Designing a minibinder against MraZ

MraZ is a bacterial transcriptional regulator. The site considered here consisted mostly of helices, with neighbouring strand and loop residues, and mixed hydrophobic side chains with acidic ones.

The target sequence: MPFTGQAEGTIDAKQRLAIPAKFRNRWSPEQDGQTWFCVPWPETGALRLYTEKMHNDLFTAGRRDPSLTPDEDQAELDVILHSVTEQVDVDSNNRIRLPAWQVEALKLPKEVIVLGAGDRLEIRARDEWQSEFNDRLSKMAQLSKTLSARKPTT

The starting minibinder, 65 residues long: SEREELERAEKALIKVFPELAELWKELKRTSDPEERKRIKKKIRRKEWEVHRAAVAVNRARRRLQ

Predicted starting complex, target first:
């Protein structure tokens, strides 16, 4: 799935980040709640922000039908991710106070990019995102060769 | 103190989390299937170290409450 948008952001001295206006139209306190869940993602070095509804949907997906969660590794990963997930609130200025330990652990700079990623927002270091994007373009060329050997598209 | 315990636990979490991120970087630049399997095992072990550090932080926070 392609990314659907991005906006530059700045993490201030109190670890607060404004939710970009372009993403607020997908969020409603009445439907999604005032609470966000912030998950540090070591694979990409990103912070993932889920609305309460989106986080609850992800968290309960396997519990809706046990036959849909056969992967023990996924269940184990969920426990670990939950232990590092922090609940954060949106203030009256549409800013989220990011957990200081997560910002420090991921070494997030002040200058970030906020990405719309379908079921979540992602906060990435701006320079690192550019580098990761270039690397992904190189890997997509390699992946295209692999997938062409299997005869699927994209 | 209880505040010092929290700071110590947070430092541990801040230390081990980048180690996990580094293992993911190593995995991304590794193509050999057997070596990838080995790195994935290291990632799984480090994930549990991160989990234990996070539990320690949560415990310390409760003691301050």
């Amino acid at each position: 799935m392609p990314f659907t948008g991005q906006a530059e952001g700045t993490i201030d001295a109190k670890q607060r980040l404004a939710i970009p206006a372009k993403f607020r139209n997908r969020w409603s306190p009445e439907q999604d709640g005032q609470t966000w869940f912030c998950v540090p993602w070591p694979e990409t070095g990103a912070l993932r922000l889920y609305t309460e509804k989106m986080h609850n949907d992800l968290f309960t997906a396997g519990r809706r039908d046990p036959s849909l969660t056969p992967d023990e590794d996924q269940a184990e990963l969920d426990v670990i991710l939950h232990s590092v997930t922090e609940q954060v609130d949106v203030d009256s200025n549409n800013r989220i106070r990011l957990p200081a330990w997560q910002v420090e652990a991921l070494k997030l700079p002040k200058e970030v990019i906020v990405l719309g990623a379908g079921d979540r927002l992602e906060i990435r270091a701006r320079d690192e995102w550019q580098s990761e994007f270039n690397d992904r373009l190189s890997k997509m060329a390699q992946l295209s060769k692999t997938l062409s050997a299997r005869k699927p598209t994209t | 103190s209880e505040r010092e315990e929290l700071e110590r636990a947070e430092k541990a979490l801040i230390k081990v989390f980048p180690e996990l991120a580094e293992l993911w970087k190593e995995l991304k630049r590794t193509s050999d299937p057997e070596e990838r399997k080995r790195i994935k095992k290291k990632i799984r072990r480090k994930e549990w170290e991160v989990h234990r550090a996070a539990v320690a932080v949560n415990r310390a926070r409760r003691r301050l409450q």

All structures and changes in binding were computed, and none was confirmed by measurement.

The binder's first helix initially lay against target Pro42, Trp101 and their neighbours, while its second ran along target Asp73 to Glu86. Each step altered the best design so far, and only improvements were carried forward.

With Glu2Tyr, in the first helix, the starting design was predicted to be roughly matched as a binder. Neither side chain made steady contact with the target, which probably explained the indifference.

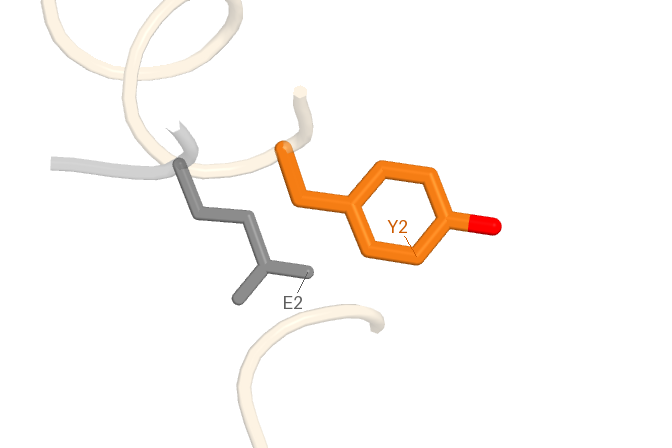
Glu2Tyr, with the old side chain gray and the new one orange; target residues, blue in close-ups, were too distant to draw. In every panel, a dashed line is a polar contact in that particular model; the text goes by what most predictions agree on, which may be fewer bonds.

Trp24Asn made for a far worse predicted binder. The tryptophan, in the first helix, had rested against target loop residues Pro42 and Glu43, and the variant could not be placed reliably. A small polar amide was probably a poor substitute for a broad ring against proline.

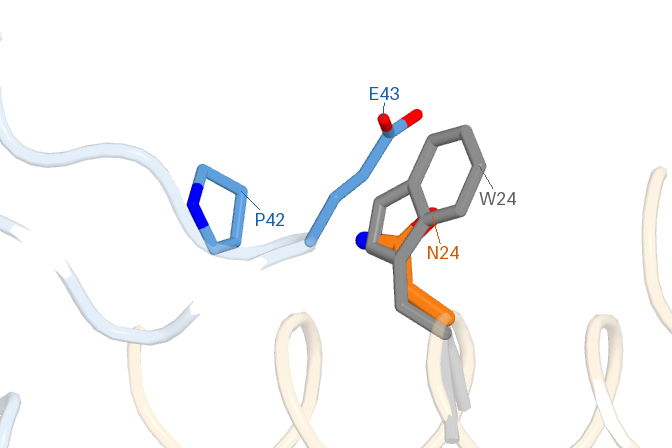
Trp24Asn beside target Pro42 and Glu43.

Upon Leu13Val, Leu20Met, Ala21Gly and Ala54Ser together, the complex was expected to form far less readily. Binder Leu13 had touched target Trp101, positions 20 and 21 target Pro42, and position 54 target Ser83. No dependable binding arrangement remained. Glycine can destabilize a helix, but the blame could not be assigned to one change.

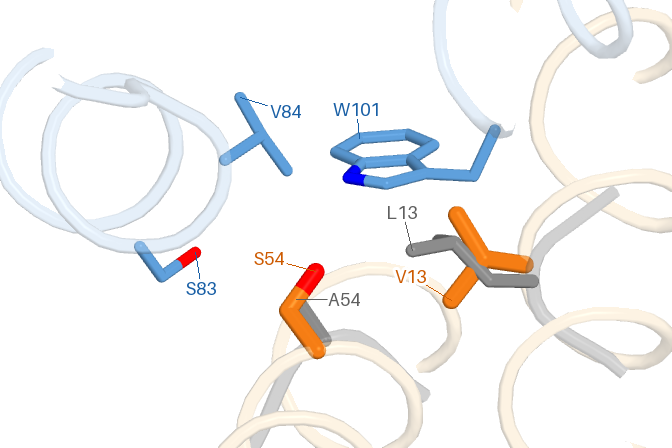
Ala54Ser and Leu13Val with target Ser83, Val84 and Trp101.

Leu13Arg improved predicted binding and was kept. Like leucine, arginine lay against target Trp101, where its positive charge may have suited the aromatic ring and the acidic surroundings. Nearby, binder Ile14, Phe17 and Pro18 gained contacts with target Ala105, Val84 and Lys107, respectively. Other contacts were lost, including a hydrogen bond from binder Lys28 to the backbone of target Glu43.

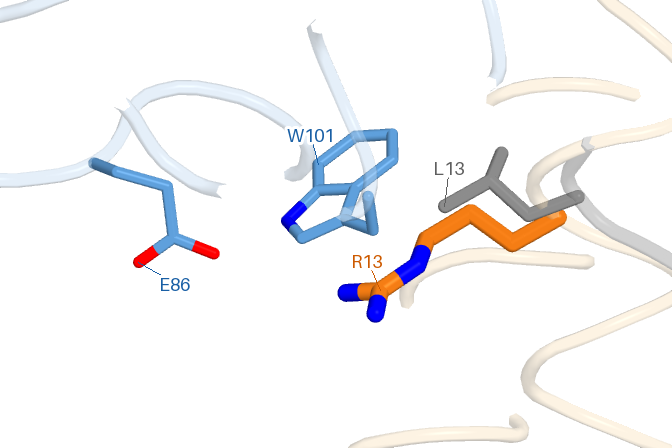
Leu13Arg beside target Glu86 and Trp101.

Arg44Ile, in the second helix, was classed as strongly reducing predicted affinity. The arginine had formed a salt bridge with target Glu76, whereas isoleucine found no steady partner. Losing the charge pair was the likely cost.

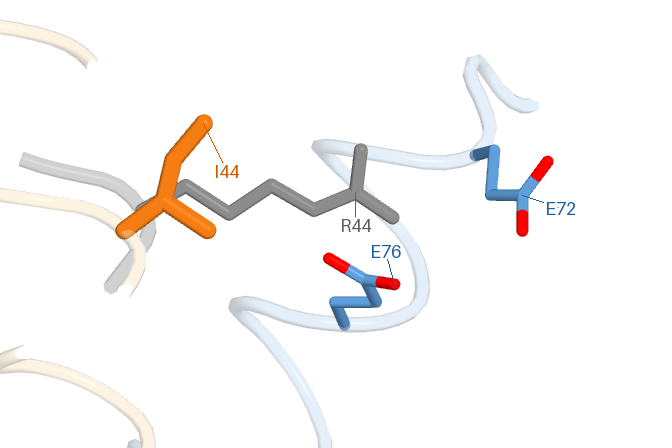
Arg44Ile near target Glu72 and Glu76.

For Arg13Val, the prediction was much weaker binding. Valine still touched target Trp101, but binder Phe17 no longer did. Simply reaching the tryptophan from position 13 seemed insufficient, and side-chain length or charge probably mattered.

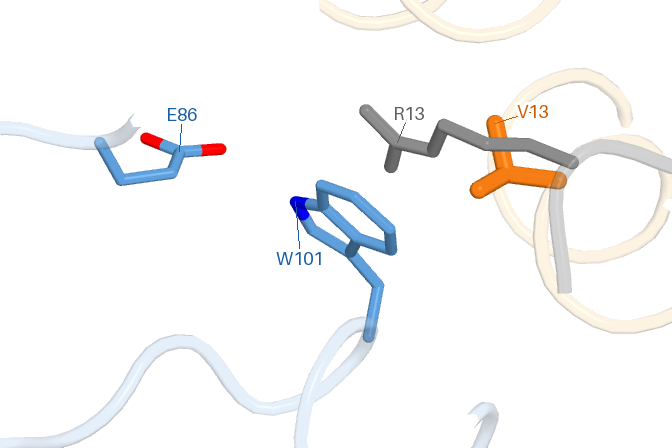
Arg13Val beside target Glu86 and Trp101.

Set against Lys28Asp, the best design so far remained much the better predicted binder. The lysine had sat near a like charge, target Lys139, so reversal might have looked helpful, yet the variant had no reliable placement. The contacts did not explain this, although nearby target acids may have repelled aspartate.

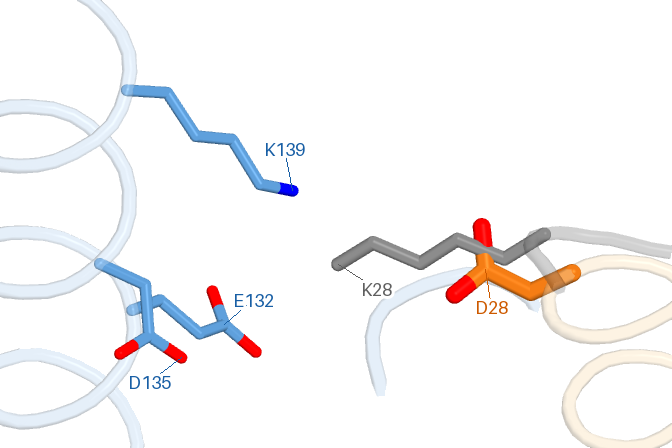
Lys28Asp near target Glu132, Asp135 and Lys139.

Leu20His made for a far poorer binder in the prediction. Leucine had leaned on target Pro42, and with histidine the binder's position became uncertain. The more polar, rigid ring presumably fitted this hydrophobic contact badly.

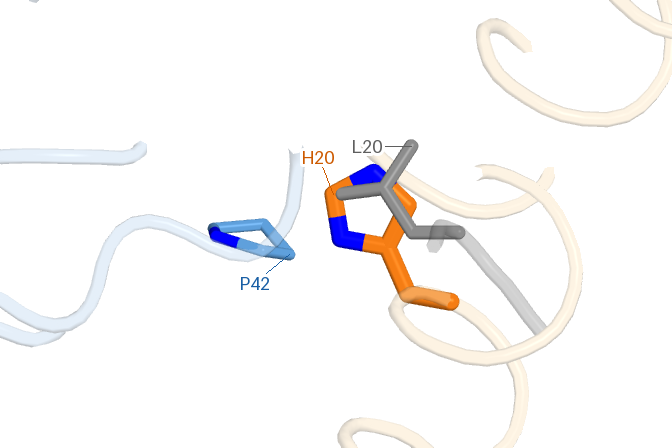
Leu20His beside target Pro42.

After Ala21Pro, Lys40Ala, Arg44Leu and Glu47Tyr, the complex was predicted to form much less readily. The new tyrosine reached target Pro42, Leu77 and Ile80, the new proline met target Pro42, and binder position 40 still had no steady contact. However, the salt bridge to target Glu76 disappeared, and proline may have strained the first helix. Either could have outweighed the added contacts.

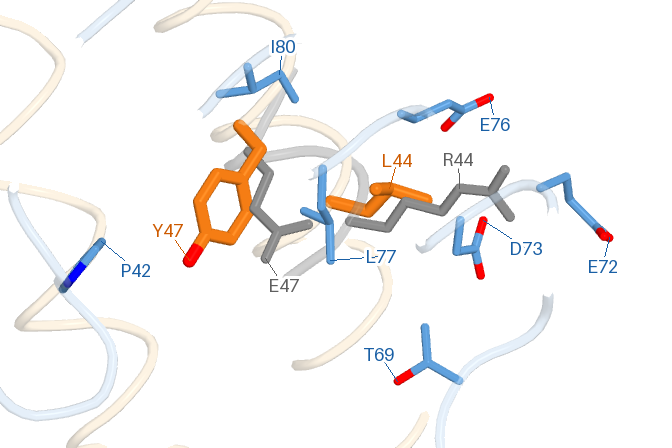
Glu47Tyr and Arg44Leu with target residues including Pro42, Asp73, Glu76, Leu77 and Ile80.

Arg44Leu alone greatly weakened modelled binding. Leucine merely grazed target Glu76, where arginine had paired with it. Together with the isoleucine result, this suggested that the acidic patch favored a positive partner.

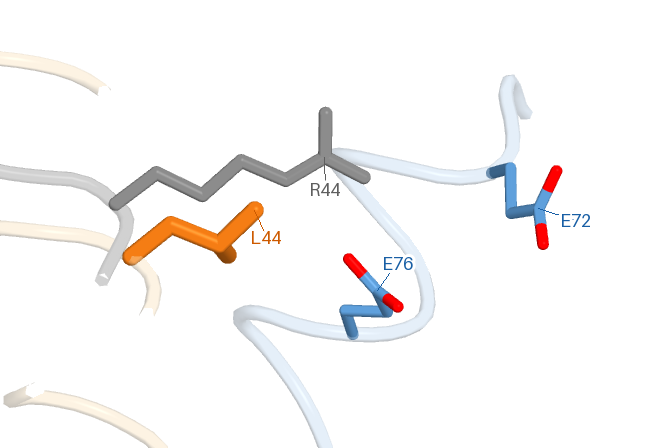
Arg44Leu near target Glu72 and Glu76.

His51Val ranked as sharply lowering computed affinity. From the second helix, histidine had lain against target Ile80 and Ser83 and hydrogen-bonded to the serine. Valine's shorter side chain could not supply that bond, perhaps explaining why no convincing complex emerged.

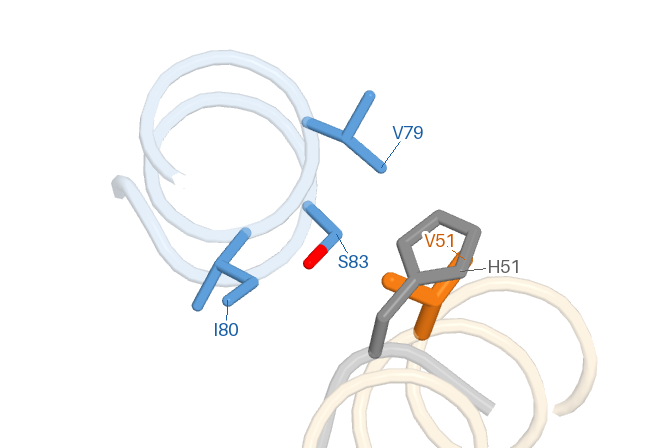
His51Val beside target Val79, Ile80 and Ser83.

For Phe17Tyr, Leu20Ile, Lys28Leu and Arg44Val together, the predicted call was a large loss of binding. The phenylalanine had nestled among target Pro40, Pro42, Val84, Trp101 and Ala105, where an added hydroxyl might have been hard to bury. The charge facing target Glu76 was also removed. With no trustworthy placement, the contributions could not be separated.

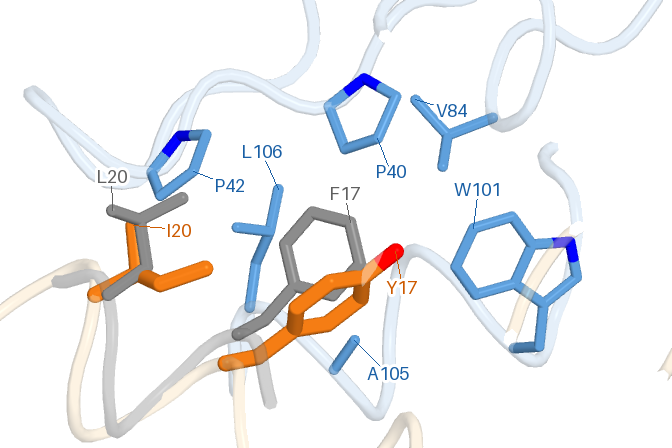
Phe17Tyr and Leu20Ile, laid onto the earlier design's pose, with target residues including Pro40, Pro42 and Trp101.

With Pro18Gln, the best design so far was predicted to be outperformed, and the change was kept. Proline had touched target Lys107, whereas glutamine hydrogen-bonded to the backbone of target Glu104 and rested against target Ala105. That bond plausibly helped, and removing proline may also have eased the first helix.

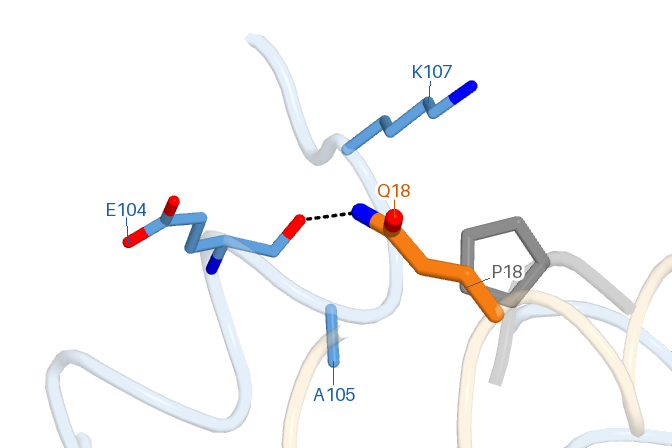
Pro18Gln beside target Glu104, Ala105 and Lys107.

Arg13Val, Gln18Val, Trp24Gln and His51Gln made for a much worse predicted binder, whose position on the target was unresolved. Binder Arg13 had by now acquired a salt bridge with target Glu86. The valines could supply neither this nor the bond to target Glu104, and the rings facing target Pro42 and Ser83 were gone too. Arg13Val had already been harmful alone, but the others may have contributed.

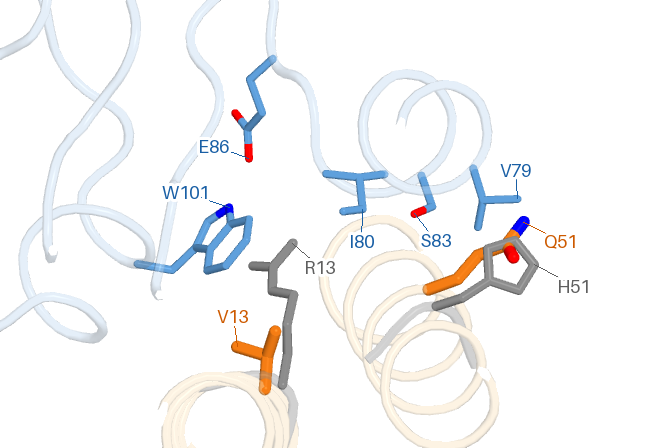
His51Gln and Arg13Val with target Val79, Ile80, Ser83, Glu86 and Trp101.

Upon Ile14Val, Ala21Val, Glu47Met and Asn58His, the complex was expected to form more readily, and all were carried forward. Binder Val14 retained contact with target Trp101, Glu104 and Ala105, and binder Val21 with target Pro42, while the new histidine only brushed target Ser83. Methionine reached target Leu77 as well as Ile80, which glutamate had already touched. A flexible nonpolar chain plausibly suited that hydrophobic pair, but no variant isolated its effect.

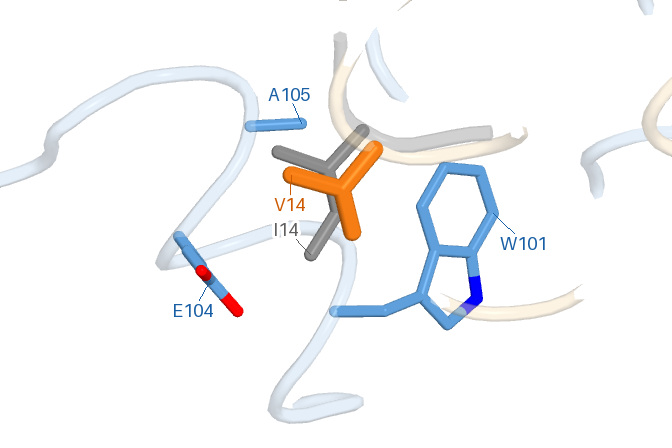
Ile14Val beside target Trp101, Glu104 and Ala105.

Trp24Phe had little effect on predicted binding, so tryptophan stayed. Phenylalanine preserved the contacts with target Pro42 and Glu43. Compared with the asparagine result, this suggested that an aromatic face mattered more than its exact size.

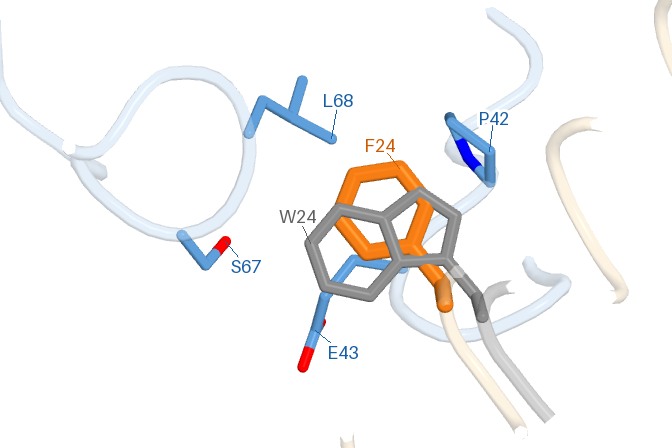
Trp24Phe with target Pro42, Glu43, Ser67 and Leu68.

Gln18Glu was classed as about neutral for predicted affinity and was not kept. Glutamate still touched target Ala105 and gained a salt bridge with target Lys107, but lost the backbone hydrogen bond and sat near the like charge of target Glu104. These effects may have cancelled.

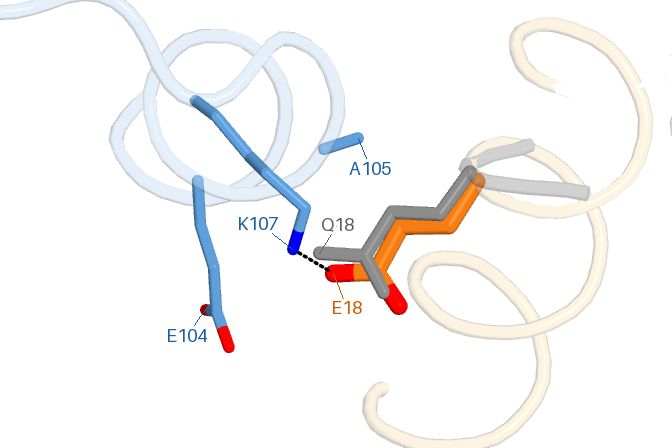
Gln18Glu beside target Glu104, Ala105 and Lys107.

For Val14Ile, the prediction was essentially unchanged binding, and valine stayed. Both side chains met target Trp101, Glu104 and Ala105. This reversal suggested that Ile14Val had contributed little to the earlier combined gain.

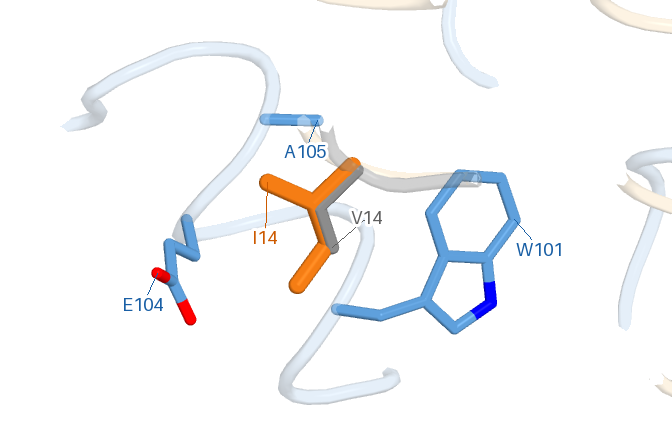
Val14Ile beside target Trp101, Glu104 and Ala105.

With Arg44Lys, the best design so far was roughly matched in predicted binding, and arginine stayed. Arginine had bridged to both target Asp73 and Glu76, while lysine paired only with Glu76. A positive charge reaching that glutamate appeared sufficient.

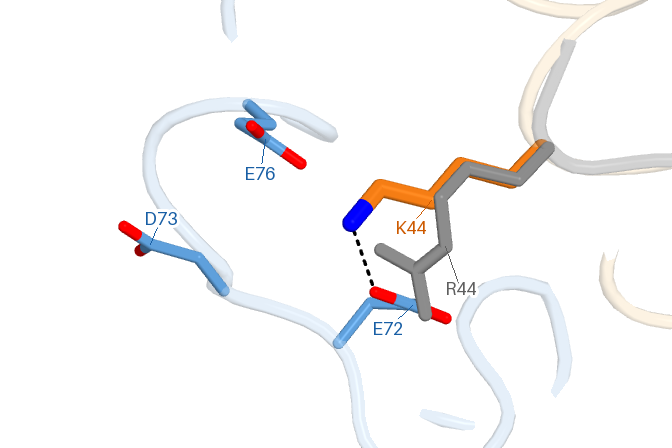
Arg44Lys near target Glu72, Asp73 and Glu76.

The best design overall carried Leu13Arg, Ile14Val, Pro18Gln, Ala21Val, Glu47Met and Asn58His. It was predicted to bind far better than the start, with a confidently modelled interface.

Its sequence: SEREELERAEKARVKVFQELVELWKELKRTSDPEERKRIKKKIRRKMWEVHRAAVAVHRARRRLQ

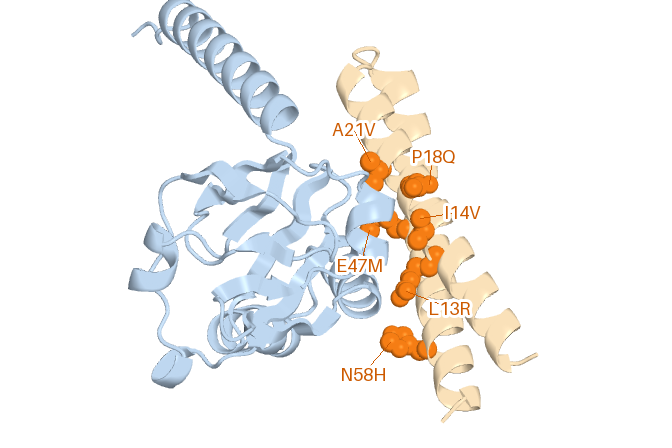
The final complex, with the target pale blue, the binder pale orange and side chains differing from the start as orange spheres.

On the binder's first helix, the predictions favored arginine at 13 beside target Trp101 and Glu86, valine or isoleucine at 14, and glutamine or glutamate at 18. Binder Phe17, Leu20, Val21 and an aromatic residue at 24 formed a hydrophobic surface around target Pro42, although positions 17 and 21 were never changed alone.

On the second helix, they favored arginine or lysine at 44 facing target Glu76, and histidine at 51 bonding to target Ser83. Binder Met47, favored only as part of a group, covered target Leu77 and Ile80, while binder Trp48 and Ala54 completed that face. The predictions argued against valine at binder positions 13 or 51, histidine at 20, asparagine at 24, aspartate at 28 and aliphatic replacements for the charge at 44.